# Designing a minibinder for an ABM domain-containing protein

The target is an ABM domain-containing protein from Actinomycetes, and the sequence used here may be a single domain of it. Its binding site lies where helices meet beta strands, forming a largely nonpolar patch with charged residues around the rim.

Target sequence: MFVATNRLFVPEDRAEEFEAHFRDNMRTYLPGVPGLRRSTLLRPTRPDQPYVSVNEFDTEEDFTAWVRSDSFKEAHKRNAGIARHVTGNAVETFQPTEDLVLIAS

The binder has 82 residues and meets this site through helix 2, helix 3 and the loop between them.

Starting binder sequence: SSSSSSEEDEYIEQLYLKMSRKMDKRIRKLLKEKGLSEETYEELRAAFKILFNYYAPLLAKGEIDEEEIFRKFEDFIEDYLQ

Structure prediction before any mutation:
Amino acid sequence: MFVATNRLFVPEDRAEEFEAHFRDNMRTYLPGVPGLRRSTLLRPTRPDQPYVSVNEFDTEEDFTAWVRSDSFKEAHKRNAGIARHVTGNAVETFQPTEDLVLIAS
Amino acid sequence: SSSSSSEEDEYIEQLYLKMSRKMDKRIRKLLKEKGLSEETYEELRAAFKILFNYYAPLLAKGEIDEEEIFRKFEDFIEDYLQ
């Protein structure tokens, strides 16, 4: 599994618009992306914290193929209007450690 | 110790700044030619920043280079502006 995150800093007065557009974009362009297991947008619980977009892929190669794809380009083209409300962002990538999953019950 | 990670981050940031200046000049020229708004300029600048940050991990691994990133943004701009 390979995880890519994007921390997205959005002013509180733009949050509702951002969420609506991000939701529509996720639903339009992420279904059918090869190797994409799950996509989640995490809402901050404090006003000075970012949203976090979490994309979970089968492999790093699936993530690499996605960022080079037409689907990725189209998704970001449709997002340009709300992207201007994002005051900062950071993309980070992760691999799980071996046997990382602890199920609490 | 951690100097290679810090050096990589600095390299990526410097490359971002270099490409940002090149793309800014390109975007401003196109907006003047097509008579487009400052709002459109801000949208393209924001999109460039977000897309570059997605490409940065590939760039750091040598899986993409500056020329390819530049071409992808030019294609993006053309599609965006028709």

All structures and effects on binding described here are a prediction model's presumably reasonable guesses, and none has been measured. Each step changes the working design, meaning the best so far, and is judged against it. Changes are always to binder residues.

## Helix 2 and its flanking contacts

Step 1. What is the binding outcome of N53→T/D79→Y?

Prediction: A large reduction. Binder N53 hydrogen-bonds to target N89 and rests against target V91, while binder D79 sits near the like charge of target E74. The variant cannot be placed reliably, so its contacts are unknown. Threonine may be too short to reach the strand, but either change could be responsible. Neither is kept.

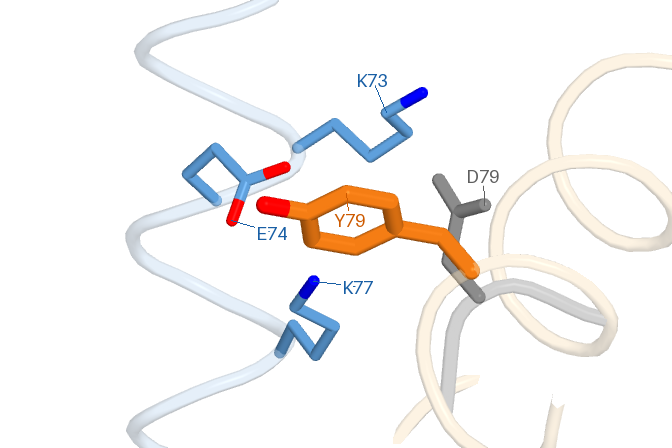
D79→Y near target K73, E74 and K77, with the variant laid onto the earlier pose; the old side chain is gray, the new one orange and target residues blue. In every panel, a dashed line is a polar contact in that particular model; some don't hold up in repeat predictions, and the text doesn't count them.

Step 2. How does E43→A/L58→I look for binding?

Prediction: Poor; binding deteriorates. On helix 2, E43 lies against target A80, G81 and R84, and L58 nestles among target F63, T64, V67 and R68. No dependable pose emerges afterward. Alanine removes reach and charge, and isoleucine branches closer to the backbone, so either might spoil the fit. The starting design stays.

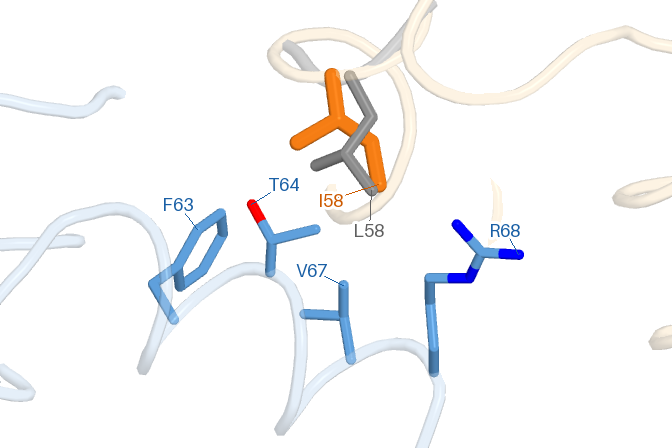
L58→I among target F63, T64, V67 and R68.

Step 3. Would the binder bind better or worse after L58→Y?

Prediction: Much worse. This change isolates position 58, and the modelled binding arrangement becomes uncertain. The space that leucine fills beside target F63 and V67 probably cannot accommodate a long, rigid ring with a polar tip. Leucine is retained.

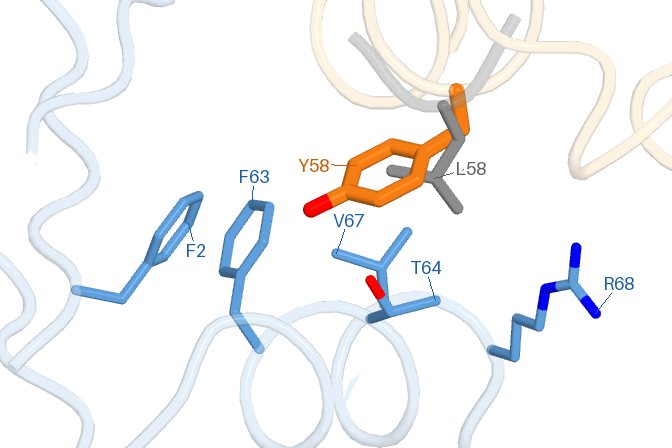
L58→Y with target F2, F63, T64, V67 and R68.

Step 4. What happens to binding with K61→A/E68→L?

Prediction: It falls sharply. Binder K61 forms a salt bridge with target E60, and binder E68, on helix 3, forms another with target R68. Neither replacement carries a charge, and the variant has no trustworthy pose. Losing one or both bridges may explain the drop, though this step cannot separate them. The pair is discarded.

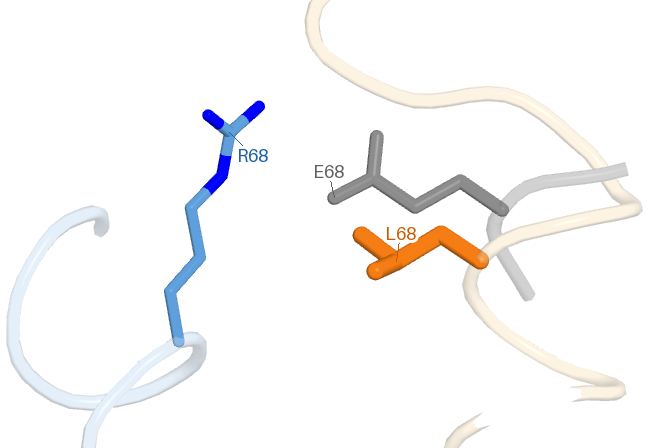
E68→L beside target R68.

Step 5. How does binding fare with E63→F/E68→D?

Prediction: Poorly; it weakens. Binder E63, in the loop, sits near the like-charged target E60 and hydrogen-bonds through its backbone to target R68. Phenylalanine removes that charge but adds bulk, while the shorter aspartate at binder position 68 may struggle to reach target R68. With the new pose unresolved, these remain guesses. Neither change is adopted.

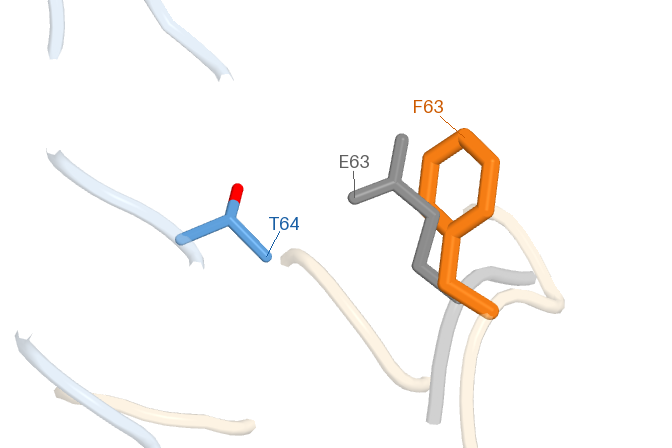
E63→F near target T64, with the variant laid onto the earlier pose.

Step 6. Would binding be better or worse after N53→H/Y80→L?

Prediction: Worse, apparently. Histidine puts a ring in place of the amide that bonds to target N89. On helix 3, leucine replaces a broad aromatic side chain lying against target K77 and A80. Either hydrogen bonding or packing could suffer, but the complex is too uncertain to show which. The working design is unchanged.

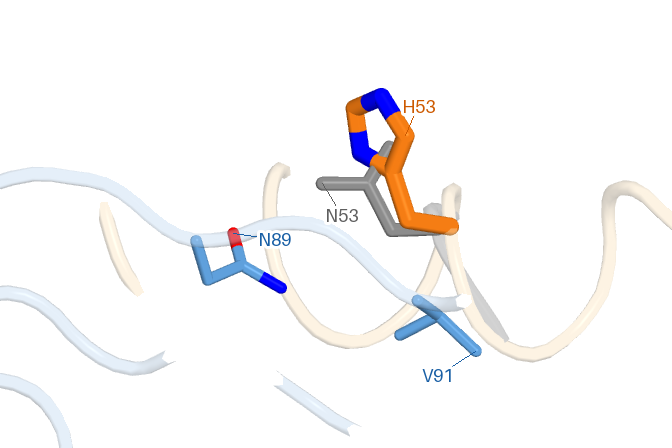
N53→H beside target N89 and V91.

Step 7. What is the binding outcome of A46→E/Y54→I?

Prediction: A reduction. Binder Y54 is central to the interface, touching target F63, W66, V67, F72, H76 and V91 and hydrogen-bonding to target N6. Isoleucine has neither its ring nor its hydroxyl. Binder A46 fits close to target A83 and R84, where glutamate may be too large. Without a reliable new pose, both explanations remain open, and both original residues stay.

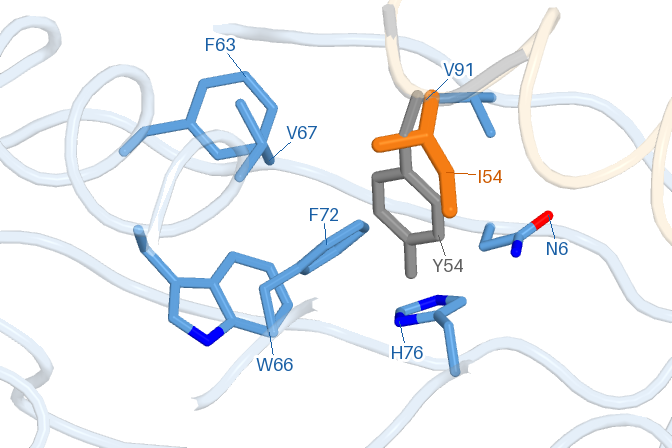
Y54→I among target N6, F63, W66, V67, F72, H76 and V91.

Step 8. How does A47→K/E68→D look for binding?

Prediction: Unfavorable; binding declines. Binder A47 only grazes target A80 and A83, and lysine might crowd that surface, although the variant's placement is unclear. Both steps containing E68→D fare worse, which hints that the bridge to target R68 needs glutamate's length, but neither tests it alone. The changes are dropped.

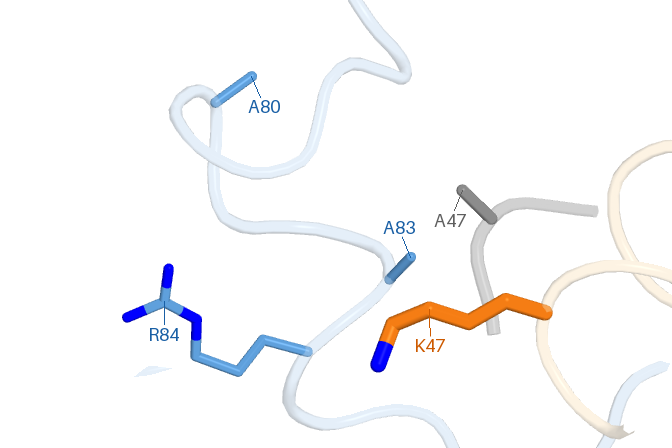
A47→K near target A80, A83 and R84.

## Along helix 2, facing the target's helices and strands

Step 9. Would the binder bind better or worse after L51→H/K61→Y?

Prediction: Neither; it should be similar. Binder L51 touches target F72 and H76, whereas histidine keeps only the H76 contact. Tyrosine at binder position 61 exchanges the salt bridge for packing against target F2 and E60. That bridge therefore seems replaceable, though a gain at one position could mask a loss at the other. The starting design remains in place.

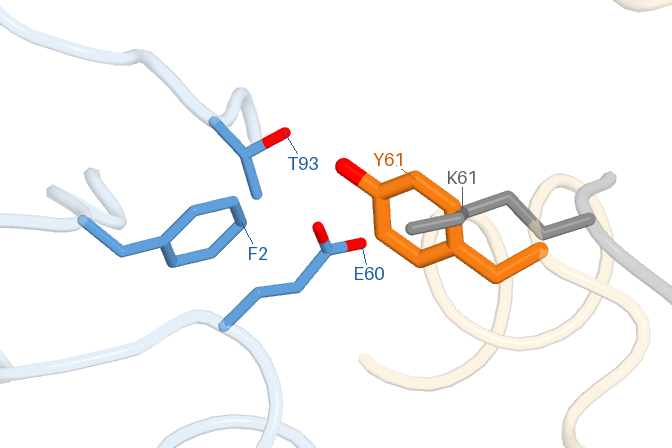
K61→Y with target F2, E60 and T93.

Step 10. What does N53→Q do to binding?

Prediction: It improves it. Glutamine keeps the hydrogen bond to target N89 and the contact with target V91. It also rests against N89 and adds hydrogen bonds to the backbone of both residues. Its extra methylene probably lets the same amide reach the strand's main chain. This apparently outweighs packing lost between binder I50 and target A83, and between binder Y54 and target N6. Q53 joins the working design.

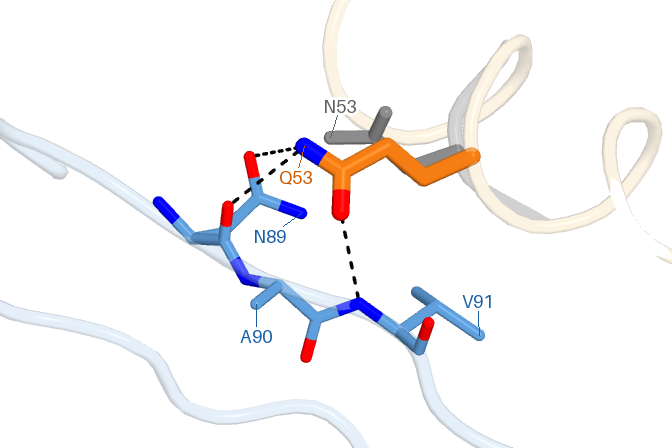
N53→Q beside target N89, A90 and V91.

Step 11. How does E43→D look for binding?

Prediction: Unremarkable, with binding about the same. In the working design, E43 touches target A80 and G81. The shorter aspartate keeps A80, loses G81 and forms a salt bridge with target R84. The lost packing and the new charge pair may roughly balance. Glutamate stays.

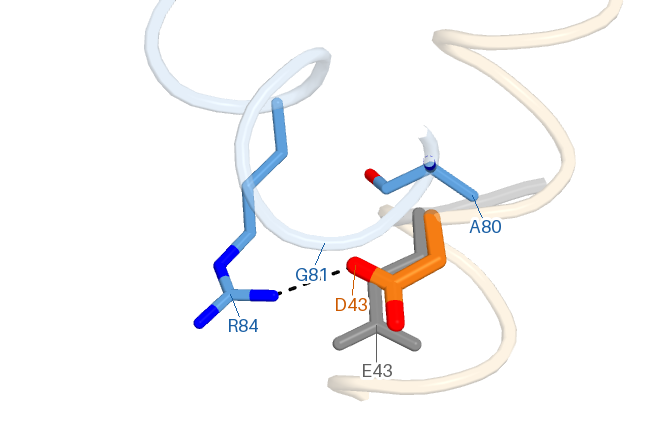
E43→D with target A80, G81 and R84.

Step 12. Would binding be better or worse after E43→H?

Prediction: Far worse. Histidine leaves target A80 and G81 and leans on target R84. That arginine in turn loses its salt bridge and packing with binder E39, along with its contact with binder A46. Since either acid is tolerated at position 43, the mostly neutral ring seems to disrupt how neighboring residues hold the arginine. The change is rejected.

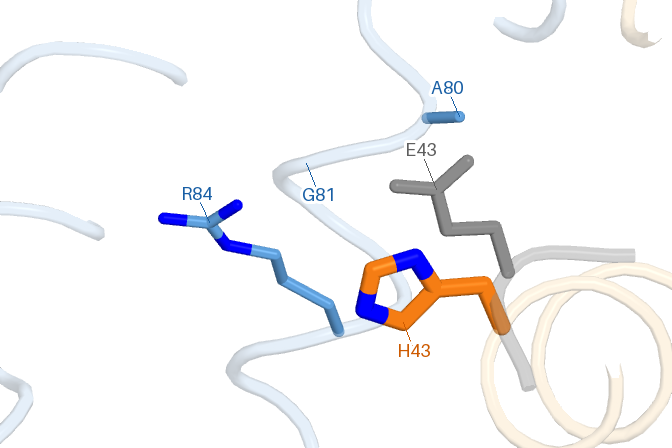
E43→H with target A80, G81 and R84.

Step 13. What is the binding outcome of K49→R/P57→V?

Prediction: A large improvement. Binder P57 touches target T93, and valine keeps that contact while also reaching target F63. It restores a backbone NH as well, which may steady helix 2. Binder position 49 stays peripheral: lysine brushes target T87, G88 and N89, and arginine brushes target A83, V86 and N89.

Elsewhere, binder D75 gains a salt bridge with target K73, while binder Q53 lets go of target N89 but holds on to target V91. Valine offers the more obvious explanation, yet neither change is tested alone. Both are carried forward.

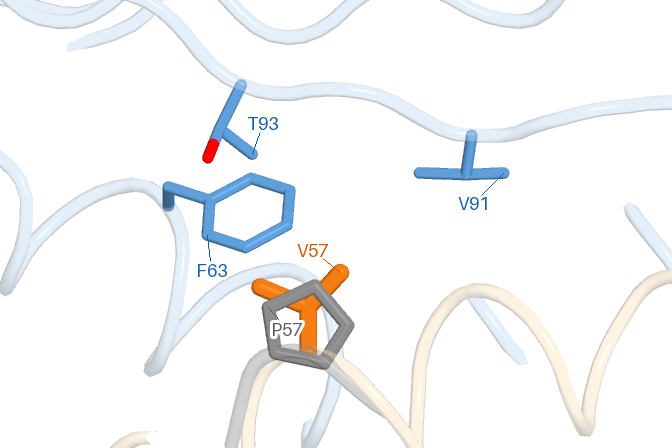
P57→V beside target F63, V91 and T93.

## The loop and the sides of the interface

Step 14. How does K61→A/I64→M look for binding?

Prediction: Promising; binding improves. Alanine gives up the salt bridge to target E60 and hardly reaches that residue. In the binder's loop, I64 only skims target R68, whereas the longer, flexible methionine settles against it. Binder E42 and E43 also gain contact with target R84, and binder V57 with target V91.

The added packing may more than repay the lost bridge, and both changes enter the working design. Because K61→A appears here too, E68→L becomes the likelier cause of the drop in step 4.

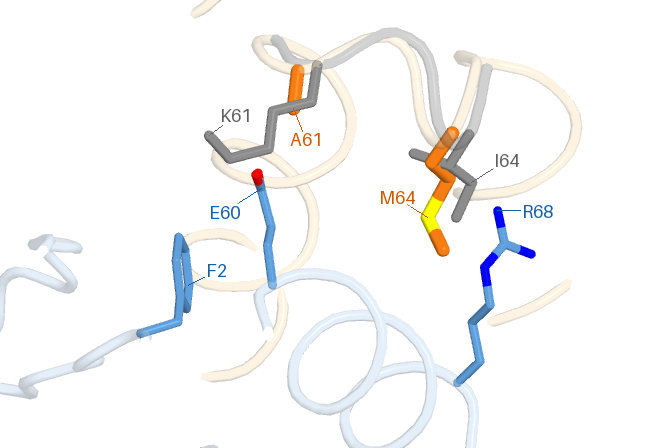
K61→A/I64→M with target F2, E60 and R68.

Step 15. Would the binder bind better or worse after E39→M/E42→Q?

Prediction: Neither; little should change. Both helix 2 positions still lie against target R84, although the salt bridge from binder E39 disappears. Contact with the arginine may matter more than charge at these two positions, perhaps because binder E43 remains nearby. The working design keeps both glutamates.

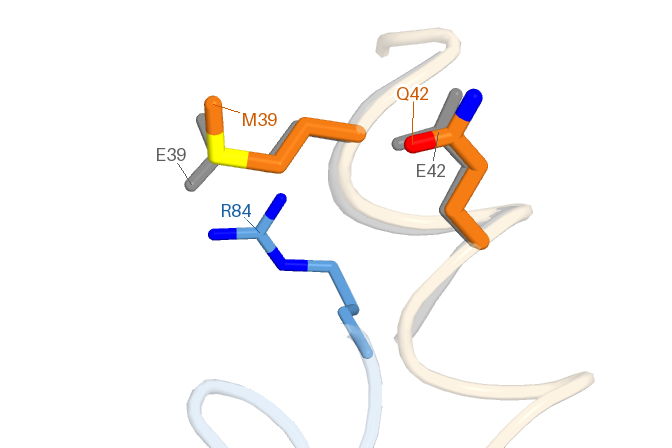
E39→M/E42→Q beside target R84.

Step 16. What happens to binding with L51→M/Y55→F?

Prediction: No meaningful shift. Methionine touches target F72 and H76, just as leucine does. Phenylalanine preserves tyrosine's contact with target V67 and adds target F72. Binder R49 gains a hydrogen bond to the backbone of target V86, while binder V57 loses touch with target V91. These positions seem to accept similar nonpolar side chains, but the pair is not carried forward.

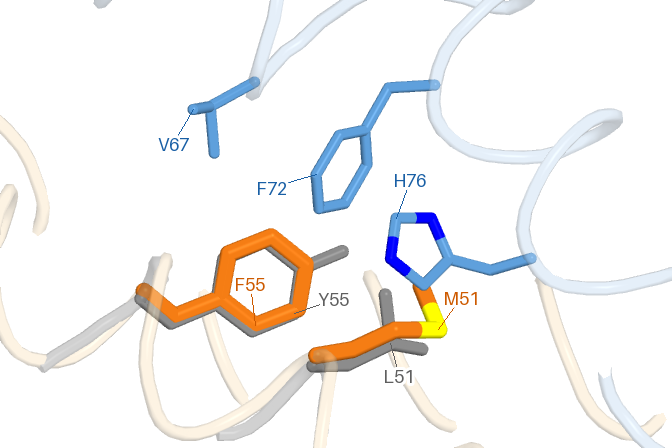
L51→M/Y55→F with target V67, F72 and H76.

Step 17. How does S5→P/E63→R look for binding?

Prediction: Neutral, with binding essentially unchanged. Position 5, in binder helix 1, makes no lasting target contact as either residue. Arginine at binder position 63 keeps the contact with target T64 and the backbone hydrogen bond to target R68. It also lies against target E60 and forms salt bridges with target E60 and E61. The contacts alone do not explain why this brings no benefit. Neither change is kept.

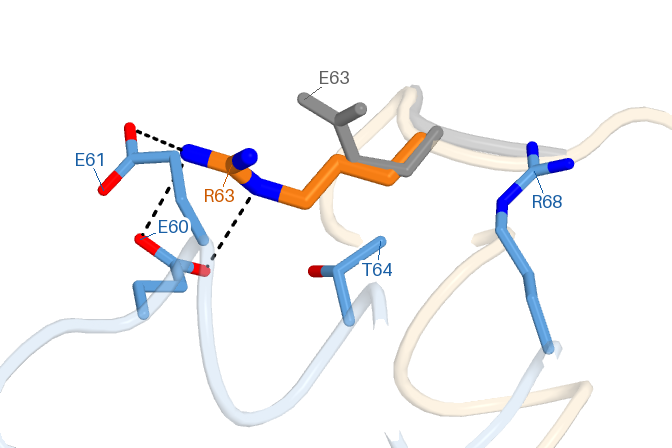
E63→R with target E60, E61, T64 and R68.

## The whole interface

The best design comes from step 14 and carries K49→R/N53→Q/P57→V/K61→A/I64→M. It is predicted to bind far better than the starting design, with a confidently modelled interface.

Final binder sequence: SSSSSSEEDEYIEQLYLKMSRKMDKRIRKLLKEKGLSEETYEELRAAFRILFQYYAVLLAAGEMDEEEIFRKFEDFIEDYLQ

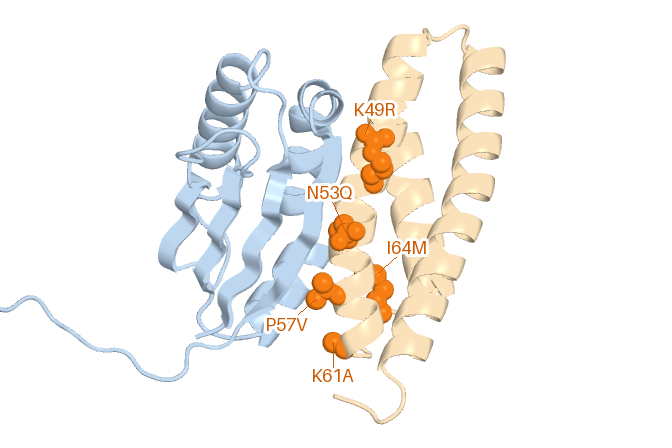
The final complex, with the target pale blue, the binder pale orange and side chains that differ from the start as orange spheres.

The predictions favor a nonpolar face on binder helix 2, set against target F63, W66, V67, F72 and V91. Aromatic Y54 sits at its center, supported by L51, Y55, V57 and L58. Beside them, position 53 does best with glutamine, an amide long enough to hydrogen-bond to the backbone of target V91.

Around the rim, the favored design holds target R68 with the flexible M64, the acidic E68 and the backbone of position 63. It surrounds target R84 with E39, E42, a small A46 and an acid at position 43. On binder helix 3, acidic D75 and D79 pair with target K73, and D79 also with target K77, while aromatic F76 and Y80 cover the same stretch. Salt bridges from binder positions 39, 61 and 63 appear optional.

The clearest things to avoid are tyrosine at binder position 58 and histidine at 43, each predicted to be very damaging alone. Paired changes suggest more tentative caution about replacing Y54, shortening or neutralizing E68, using threonine or histidine at 53, and leaving proline at 57.